Interviewer: A lone phenylalanine sits on a strand in the binding site of our target, Late endosomal/lysosomal adaptor and MAPK and MTOR activator 5, from Obtectomera.

The target sequence is: MEKDLDKVVDEIMATPQINGCIVADHQGLCLAAKGTAHVDSAGIIVALSEQACKIQPNLKPPTICLETDKKLCLVQRHGTITGAIFKLKP

The starting minibinder, 67 residues long, is: NIGMSKKELKKFLKDIIKRMPEVPKLLPQSIDLGDGVKIAVVTPKNEPKPIKMSKKKLKKAIKFINN

The predicted pose of the binder on its target:
């Protein structure tokens, strides 16, 4: 189980310009984190996804975008997990 | 047990990556949280939506992205 998650996240980290990836369960437990994504961030990405799902609770989960001058982060829920992926801006 | 196969997880994460060029272009009216951080929410149909959350969650989101 854990080796499979790490392997998938490692593949994602090989994508150009991607510098962080974190996956958490619905309880806020970090299942995998690589790069600039810190294990302690599992709780906030789940909390963000929960707030976003309240906007249209009967529809598929929306995408949350966090952006700075240098970074882009997309947060998305799918089933019982939430993923966040970080990209450096050009 | 996450209820998802390795193949499903990989597709899920790759789909997030596929949206990264598009989603920022859909957010011209993102909410500025301060400290140089902007947040927005986009539906699966690429429609931007306002998001409301507590000041405590906003502060955590700022800390999270600025790490």

How do they fit together?

Designer: The binder's first helix lies across the target's sheet and N-terminal helix, a binder strand pairs with the sheet's edge, and the second helix covers the opposite face. All structures and outcomes here are computed predictions, not measurements. Each mutant is made from the best design so far, the incumbent, and compared with it.

Interviewer: What would you expect K57Y, I65F and N67S to do to binding?

Designer: Probably nothing, by the prediction. In the second helix, F65 spreads further than isoleucine around target F86, adding target E67 and L72. However, binder Y57 trades a hydrogen bond to target Q51 for packing, and the terminal serine finds no lasting partner. Gains and losses may cancel.

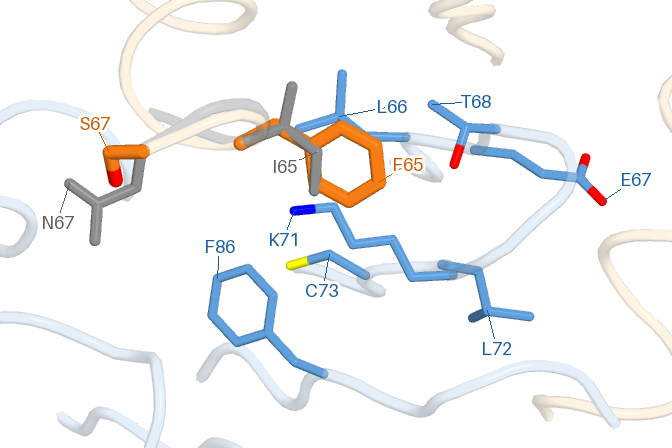
I65F and N67S near target L66, K71 and F86, with old side chains gray, new ones orange and target residues blue. Throughout, dashed lines are the polar contacts of just the one model drawn; some don't hold up in repeat predictions, and the text doesn't count them.

Interviewer: Do K14Y and K49R improve affinity?

Designer: No, predicted affinity is steady. Tyrosine in the first helix rests on target I12 just as lysine does. The loop arginine keeps target I55 and adds a hydrogen bond to target Q56, perhaps worth little where water competes for it.

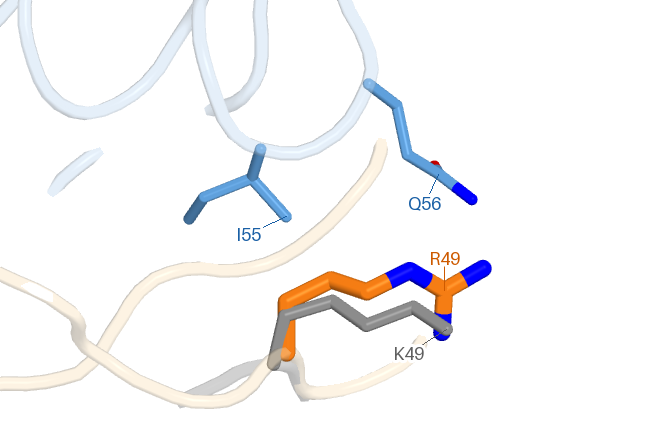
K49R beside target I55 and Q56.

Interviewer: What is the expected effect of I16L with K38E?

Designer: Essentially none is expected. Leucine in the first helix retains target L74 and I85 but loses Q76 and G83. Binder position 38 pairs with target E67 through the backbone, which may explain why reversing its charge is tolerated.

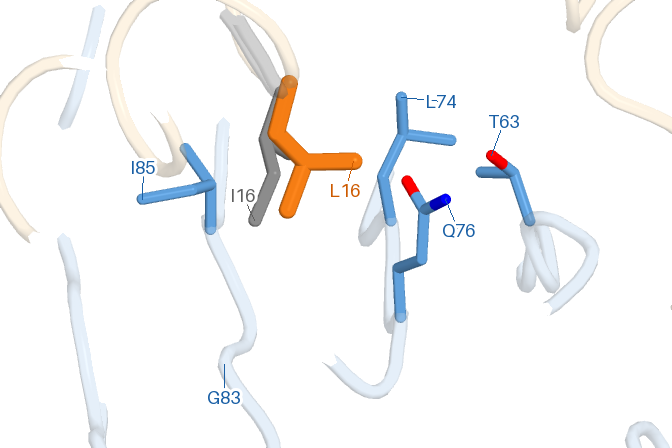
I16L among target L74, Q76, G83 and I85.

Interviewer: Do K14L and V42M tighten or loosen the complex?

Designer: Neither; modelled binding is about the same. Leucine takes over lysine's contact with target I12, and methionine preserves the strand's backbone hydrogen bond to target T63. Neither substitution reaches a new partner.

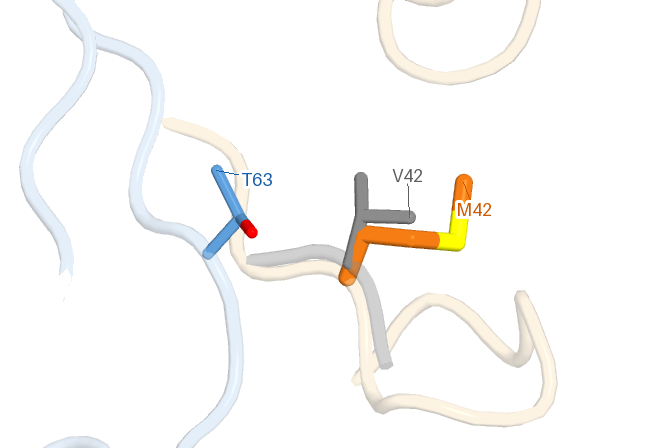
V42M beside target T63.

Interviewer: How's binding affected by N1I, A61T and F64Y?

Designer: Negatively, in the prediction, so the start remains the incumbent. Binder F64 reaches a hydrophobic patch including target I45, L66, C73 and F86, whereas tyrosine meets only target D40 and I44. Its hydroxyl may be costly to bury in this arrangement. The blame is uncertain, since nearby binder T61 adds contact with target I44, and the terminal isoleucine settles against target M1.

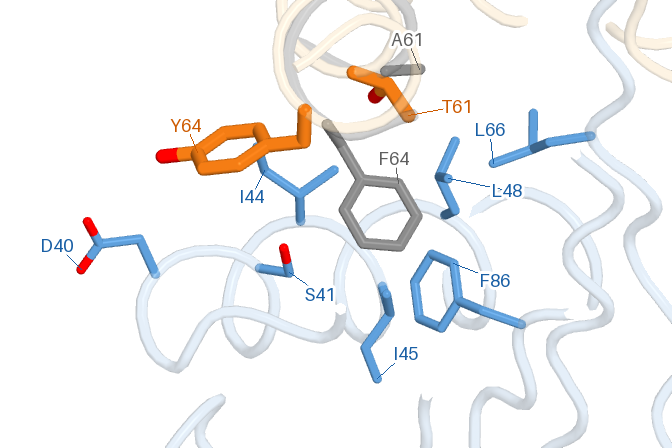
F64Y and A61T with target D40, I44, L48 and F86.

Interviewer: Would V42F with N66L hurt the binder's grip?

Designer: No, it is predicted to improve it, and this mutant becomes the incumbent. Asparagine at the end of the second helix only grazes the target. Leucine nestles against target L66, C73 and F86, and its backbone hydrogen-bonds to target K71. Binder F42 keeps the strand pairing with target T63. Covering the hydrophobic patch is a plausible reason, though the two substitutions are not separated.

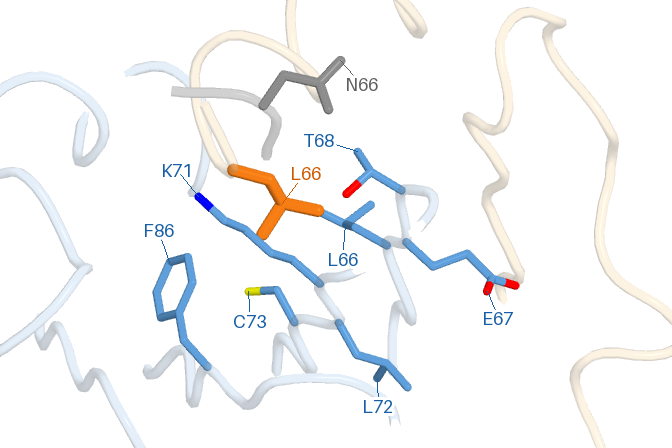
N66L among target L66, K71, C73 and F86.

Interviewer: What would you expect from L13F and I65W?

Designer: Probably much weaker binding, going by the prediction. In the incumbent, binder I65 has shifted onto target I44 and I45, alongside L66 and F86. Tryptophan leaves those isoleucines for the surface that binder L66 occupies, so crowding is possible. In the first helix, F13 adds target G83 and I85 to leucine's contacts, but its bulk could also contribute.

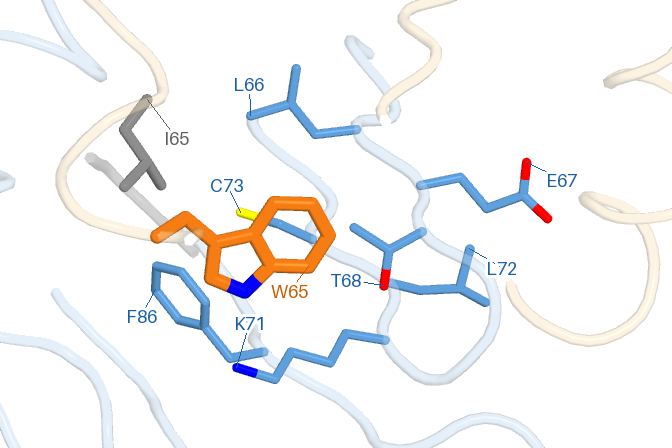
I65W with target L66, T68, C73 and F86.

Interviewer: Does affinity improve with I16M, M20F and A40L?

Designer: Yes, predicted affinity improves, and all three are carried forward. In the first helix, flexible M16 keeps isoleucine's partners and adds target V75, while F20 adds target I18 to L74, I85 and K87. Binder L40 maintains the backbone bond to target C65. The helix may fit the hydrophobic sheet more fully, but no single substitution can claim the gain.

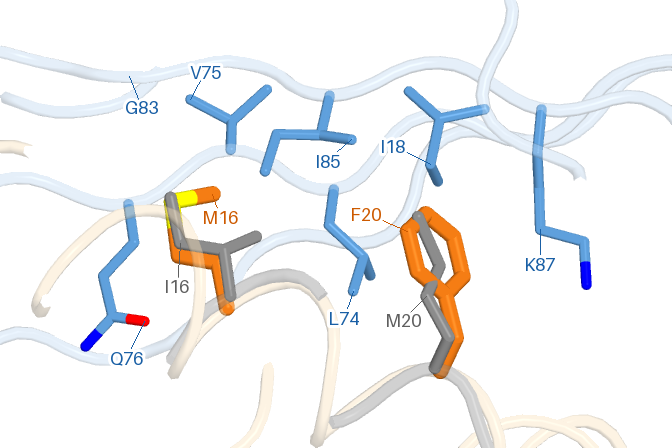
I16M and M20F against target I18, L74, V75 and I85.

Interviewer: And the expected effect of P24E with F42V?

Designer: They are expected to enhance binding, giving a new incumbent. Binder P24 has no stable contact, whereas glutamate lies against target L72 and forms a salt bridge with target K87. Removing proline may also steady the first helix. Restoring valine at binder position 42 keeps both the backbone bond and the packing with target T63, so the ring seems unnecessary.

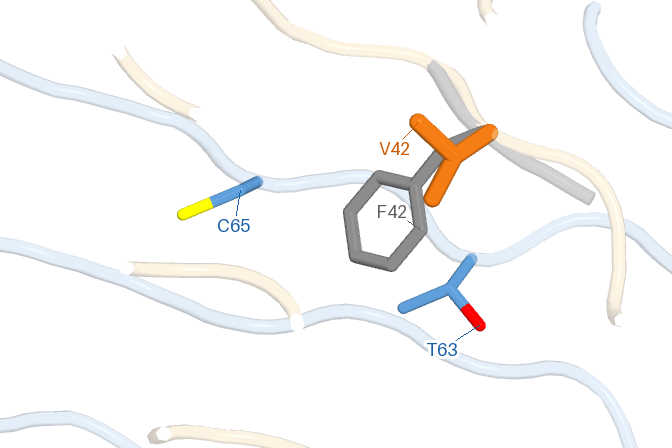
F42V beside target T63 and C65.

Interviewer: Is the complex tighter or looser with I2L, A61T and L66K?

Designer: Neither, as modelled. Binder L2 keeps its backbone bond to target T80, and T61 picks up target L48 and L66. Lysine, though, gives up nearly all of leucine's contacts around target F86. The contacts don't readily explain so little change; either the other substitutions compensate or that leucine is dispensable here.

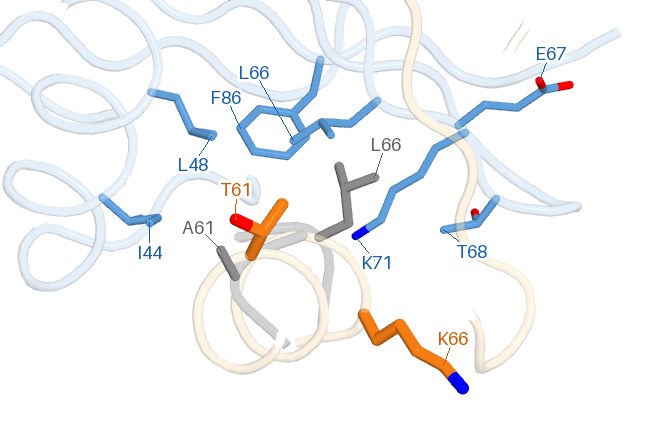
L66K and A61T with target L48, L66, T68 and F86.

Interviewer: How is binding affected by K49L, M53L and A61T?

Designer: It isn't, really, in the prediction. In the binder's loop, L49 extends from target I55 to Q56 and P62, and L53 replaces methionine against target Q51. Threonine sits more firmly on target I44 than alanine does. Binder I51 loses its packing, which may offset these additions.

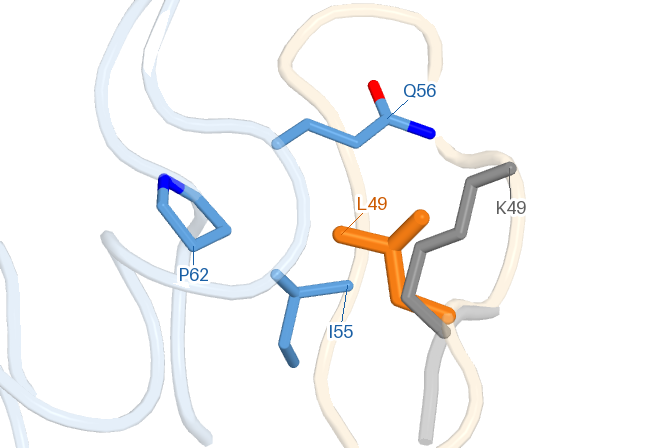
K49L near target I55, Q56 and P62.

Interviewer: Would M16Q and E24I hurt the grip?

Designer: No, computed binding holds steady. Glutamine loses much of methionine's packing but hydrogen-bonds to the backbone of target L74 and G83, which may pay for putting a polar group there. Isoleucine keeps target L72 without the salt bridge to K87, so that bridge appears optional.

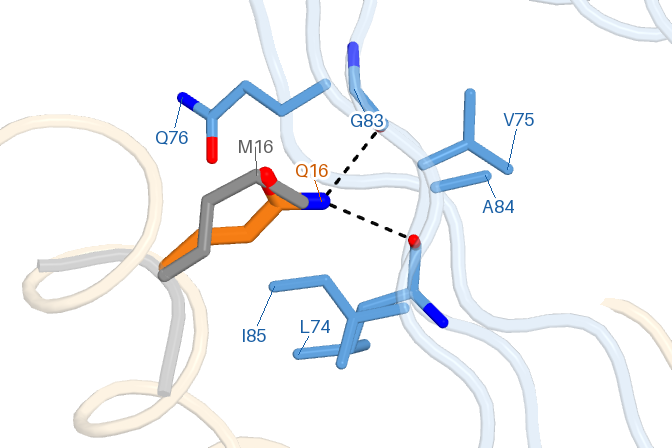
M16Q among target L74, G83 and I85.

Interviewer: What should E24G and F64Y do to binding strength?

Designer: Probably nothing, according to the prediction. Glycine loses target L72 and K87, again suggesting that glutamate's contacts are not essential. Binder F64 now lies by target D40, S41 and I44, and tyrosine does the same. This more polar setting may accept a hydroxyl better than the patch the ring occupies in the starting design.

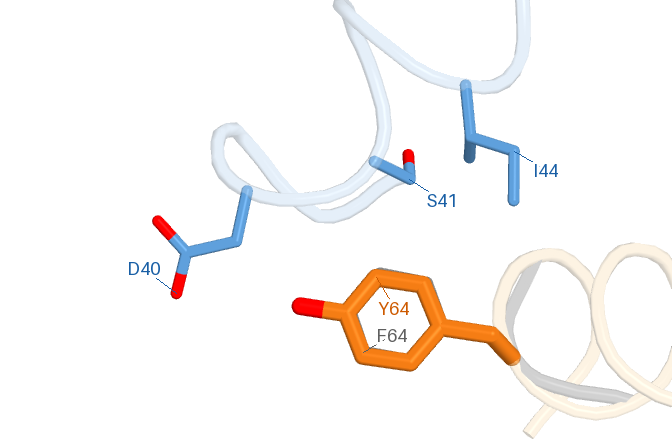
F64Y beside target D40, S41 and I44.

Interviewer: Do K38R and M53G raise affinity?

Designer: No, modelled affinity stays level. Arginine retains lysine's charge, packing and backbone pairing with target E67. Glycine all but loses methionine's contact with target Q51, while neighbouring binder K52 gains a backbone hydrogen bond to it, possibly making up the difference.

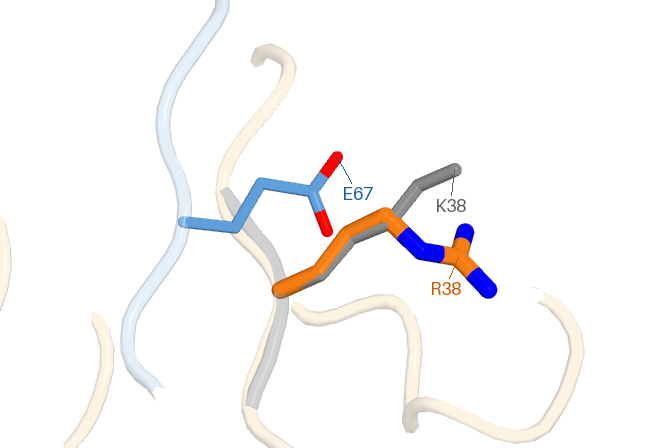
K38R beside target E67.

Interviewer: What effect is expected from L9Q and L66I?

Designer: No real effect is expected. Glutamine in the first helix keeps target V8 and exchanges V23 for L5. Isoleucine stays against target L66 and C73 but loses F86 and the bond to K71, so leucine's exact fit seems not to be required.

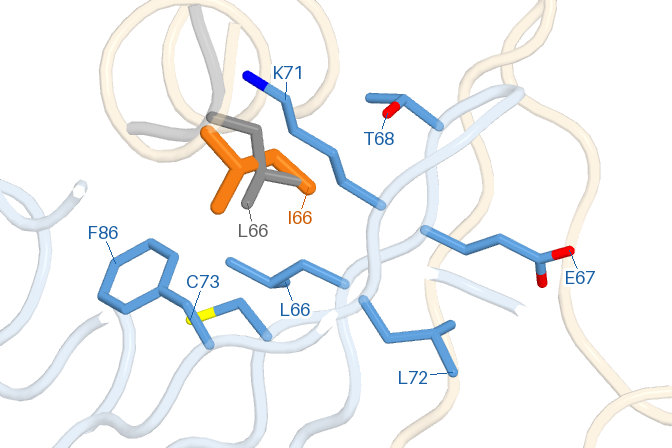
L66I with target L66, K71, C73 and F86.

Interviewer: Do F12Y and L13G tighten the complex or loosen it?

Designer: Neither; the predicted strength is much the same. Tyrosine keeps target H78 and I81 and hydrogen-bonds to the backbone of target Q76 and G83. Glycine surrenders leucine's packing against target I12, C21 and V23, and generally destabilizes helices. One substitution may be masking the other.

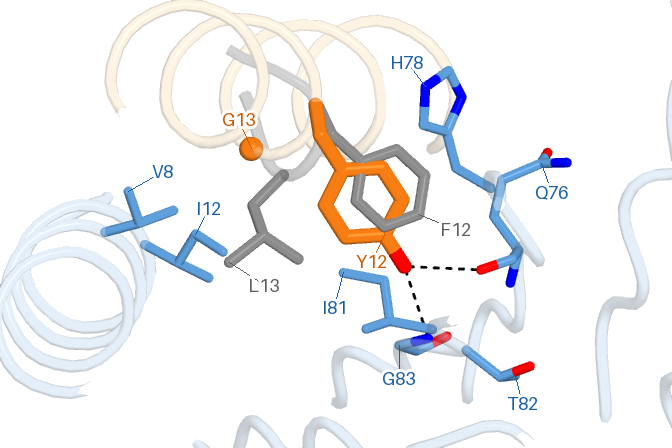
F12Y and L13G near target I12, Q76, H78 and G83.

Interviewer: How's binding affected by L27K, F64W and I65E?

Designer: Negatively, and the predicted drop is large. Binder E65 keeps only target I44, losing I45, L66 and F86, likely because a charge is poorly suited to that greasy surface. Tryptophan loses the phenylalanine's contacts and finds no stable replacement. Binder K27 trades packing on target C65 and L72 for a salt bridge with target E67. Any of these losses could contribute.

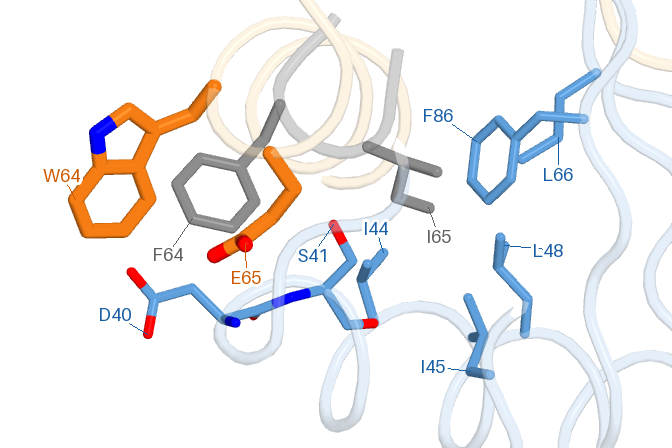
I65E and F64W with target I44, I45, L66 and F86.

Interviewer: Would V41I with M53V weaken the grip?

Designer: No, binding is expected to hold steady. The strand's isoleucine adds target A52 and I55 to P62 and I64, and the loop's valine stays against target Q51. Both remain hydrophobic, and the extra reach brings no evident benefit.

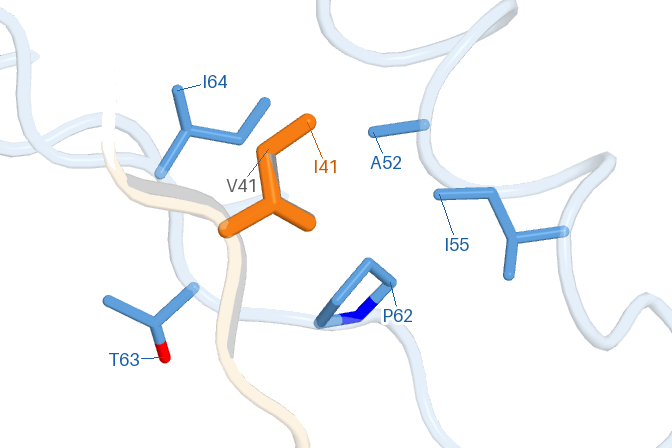
V41I among target A52, I55, P62 and I64.

Interviewer: Which design is best overall?

Designer: The incumbent carrying I16M, M20F, P24E, A40L and N66L, with position 42 back at valine. Its predicted binding is far better than the start's, and its interface is modelled with confidence.

Its sequence is: NIGMSKKELKKFLKDMIKRFPEVEKLLPQSIDLGDGVKILVVTPKNEPKPIKMSKKKLKKAIKFILN

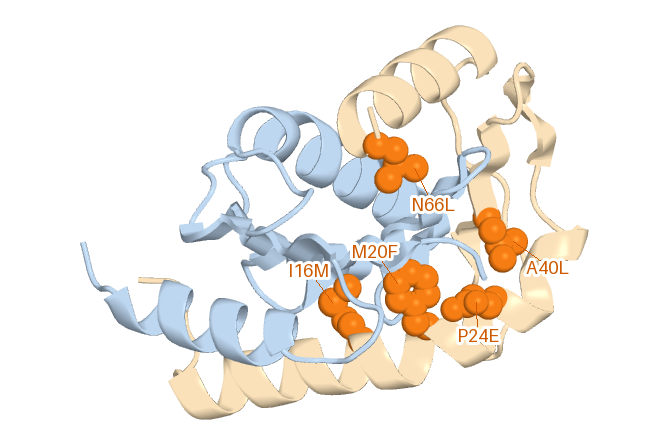
The whole final complex, with the target pale blue, the binder pale orange and side chains that differ from the start as orange spheres.

Interviewer: So what does this target want from a binder?

Designer: The predictions favor hydrophobic cover on both faces of its sheet, joined by a paired strand. In the binder's first helix, F12, L13, M16, I17 and F20 supply that cover. Polar groups at 12 and 16 appear acceptable when they hydrogen-bond to the target backbone. At binder position 24, glutamate, isoleucine and glycine all serve, so avoiding proline may matter more than the salt bridge.

Binder positions 38, 40 and 42 pair through their backbones with target E67, C65 and T63 and tolerate different side chains. In the second helix, the favored arrangement is F64 followed by aliphatic residues at 65 and 66, near target F86, with 66 the more forgiving. The predictions caution against tryptophan at 64 or 65, a negative charge at 65, and tyrosine at 64 when it faces the hydrophobic patch, though each warning comes from a mutant with several substitutions.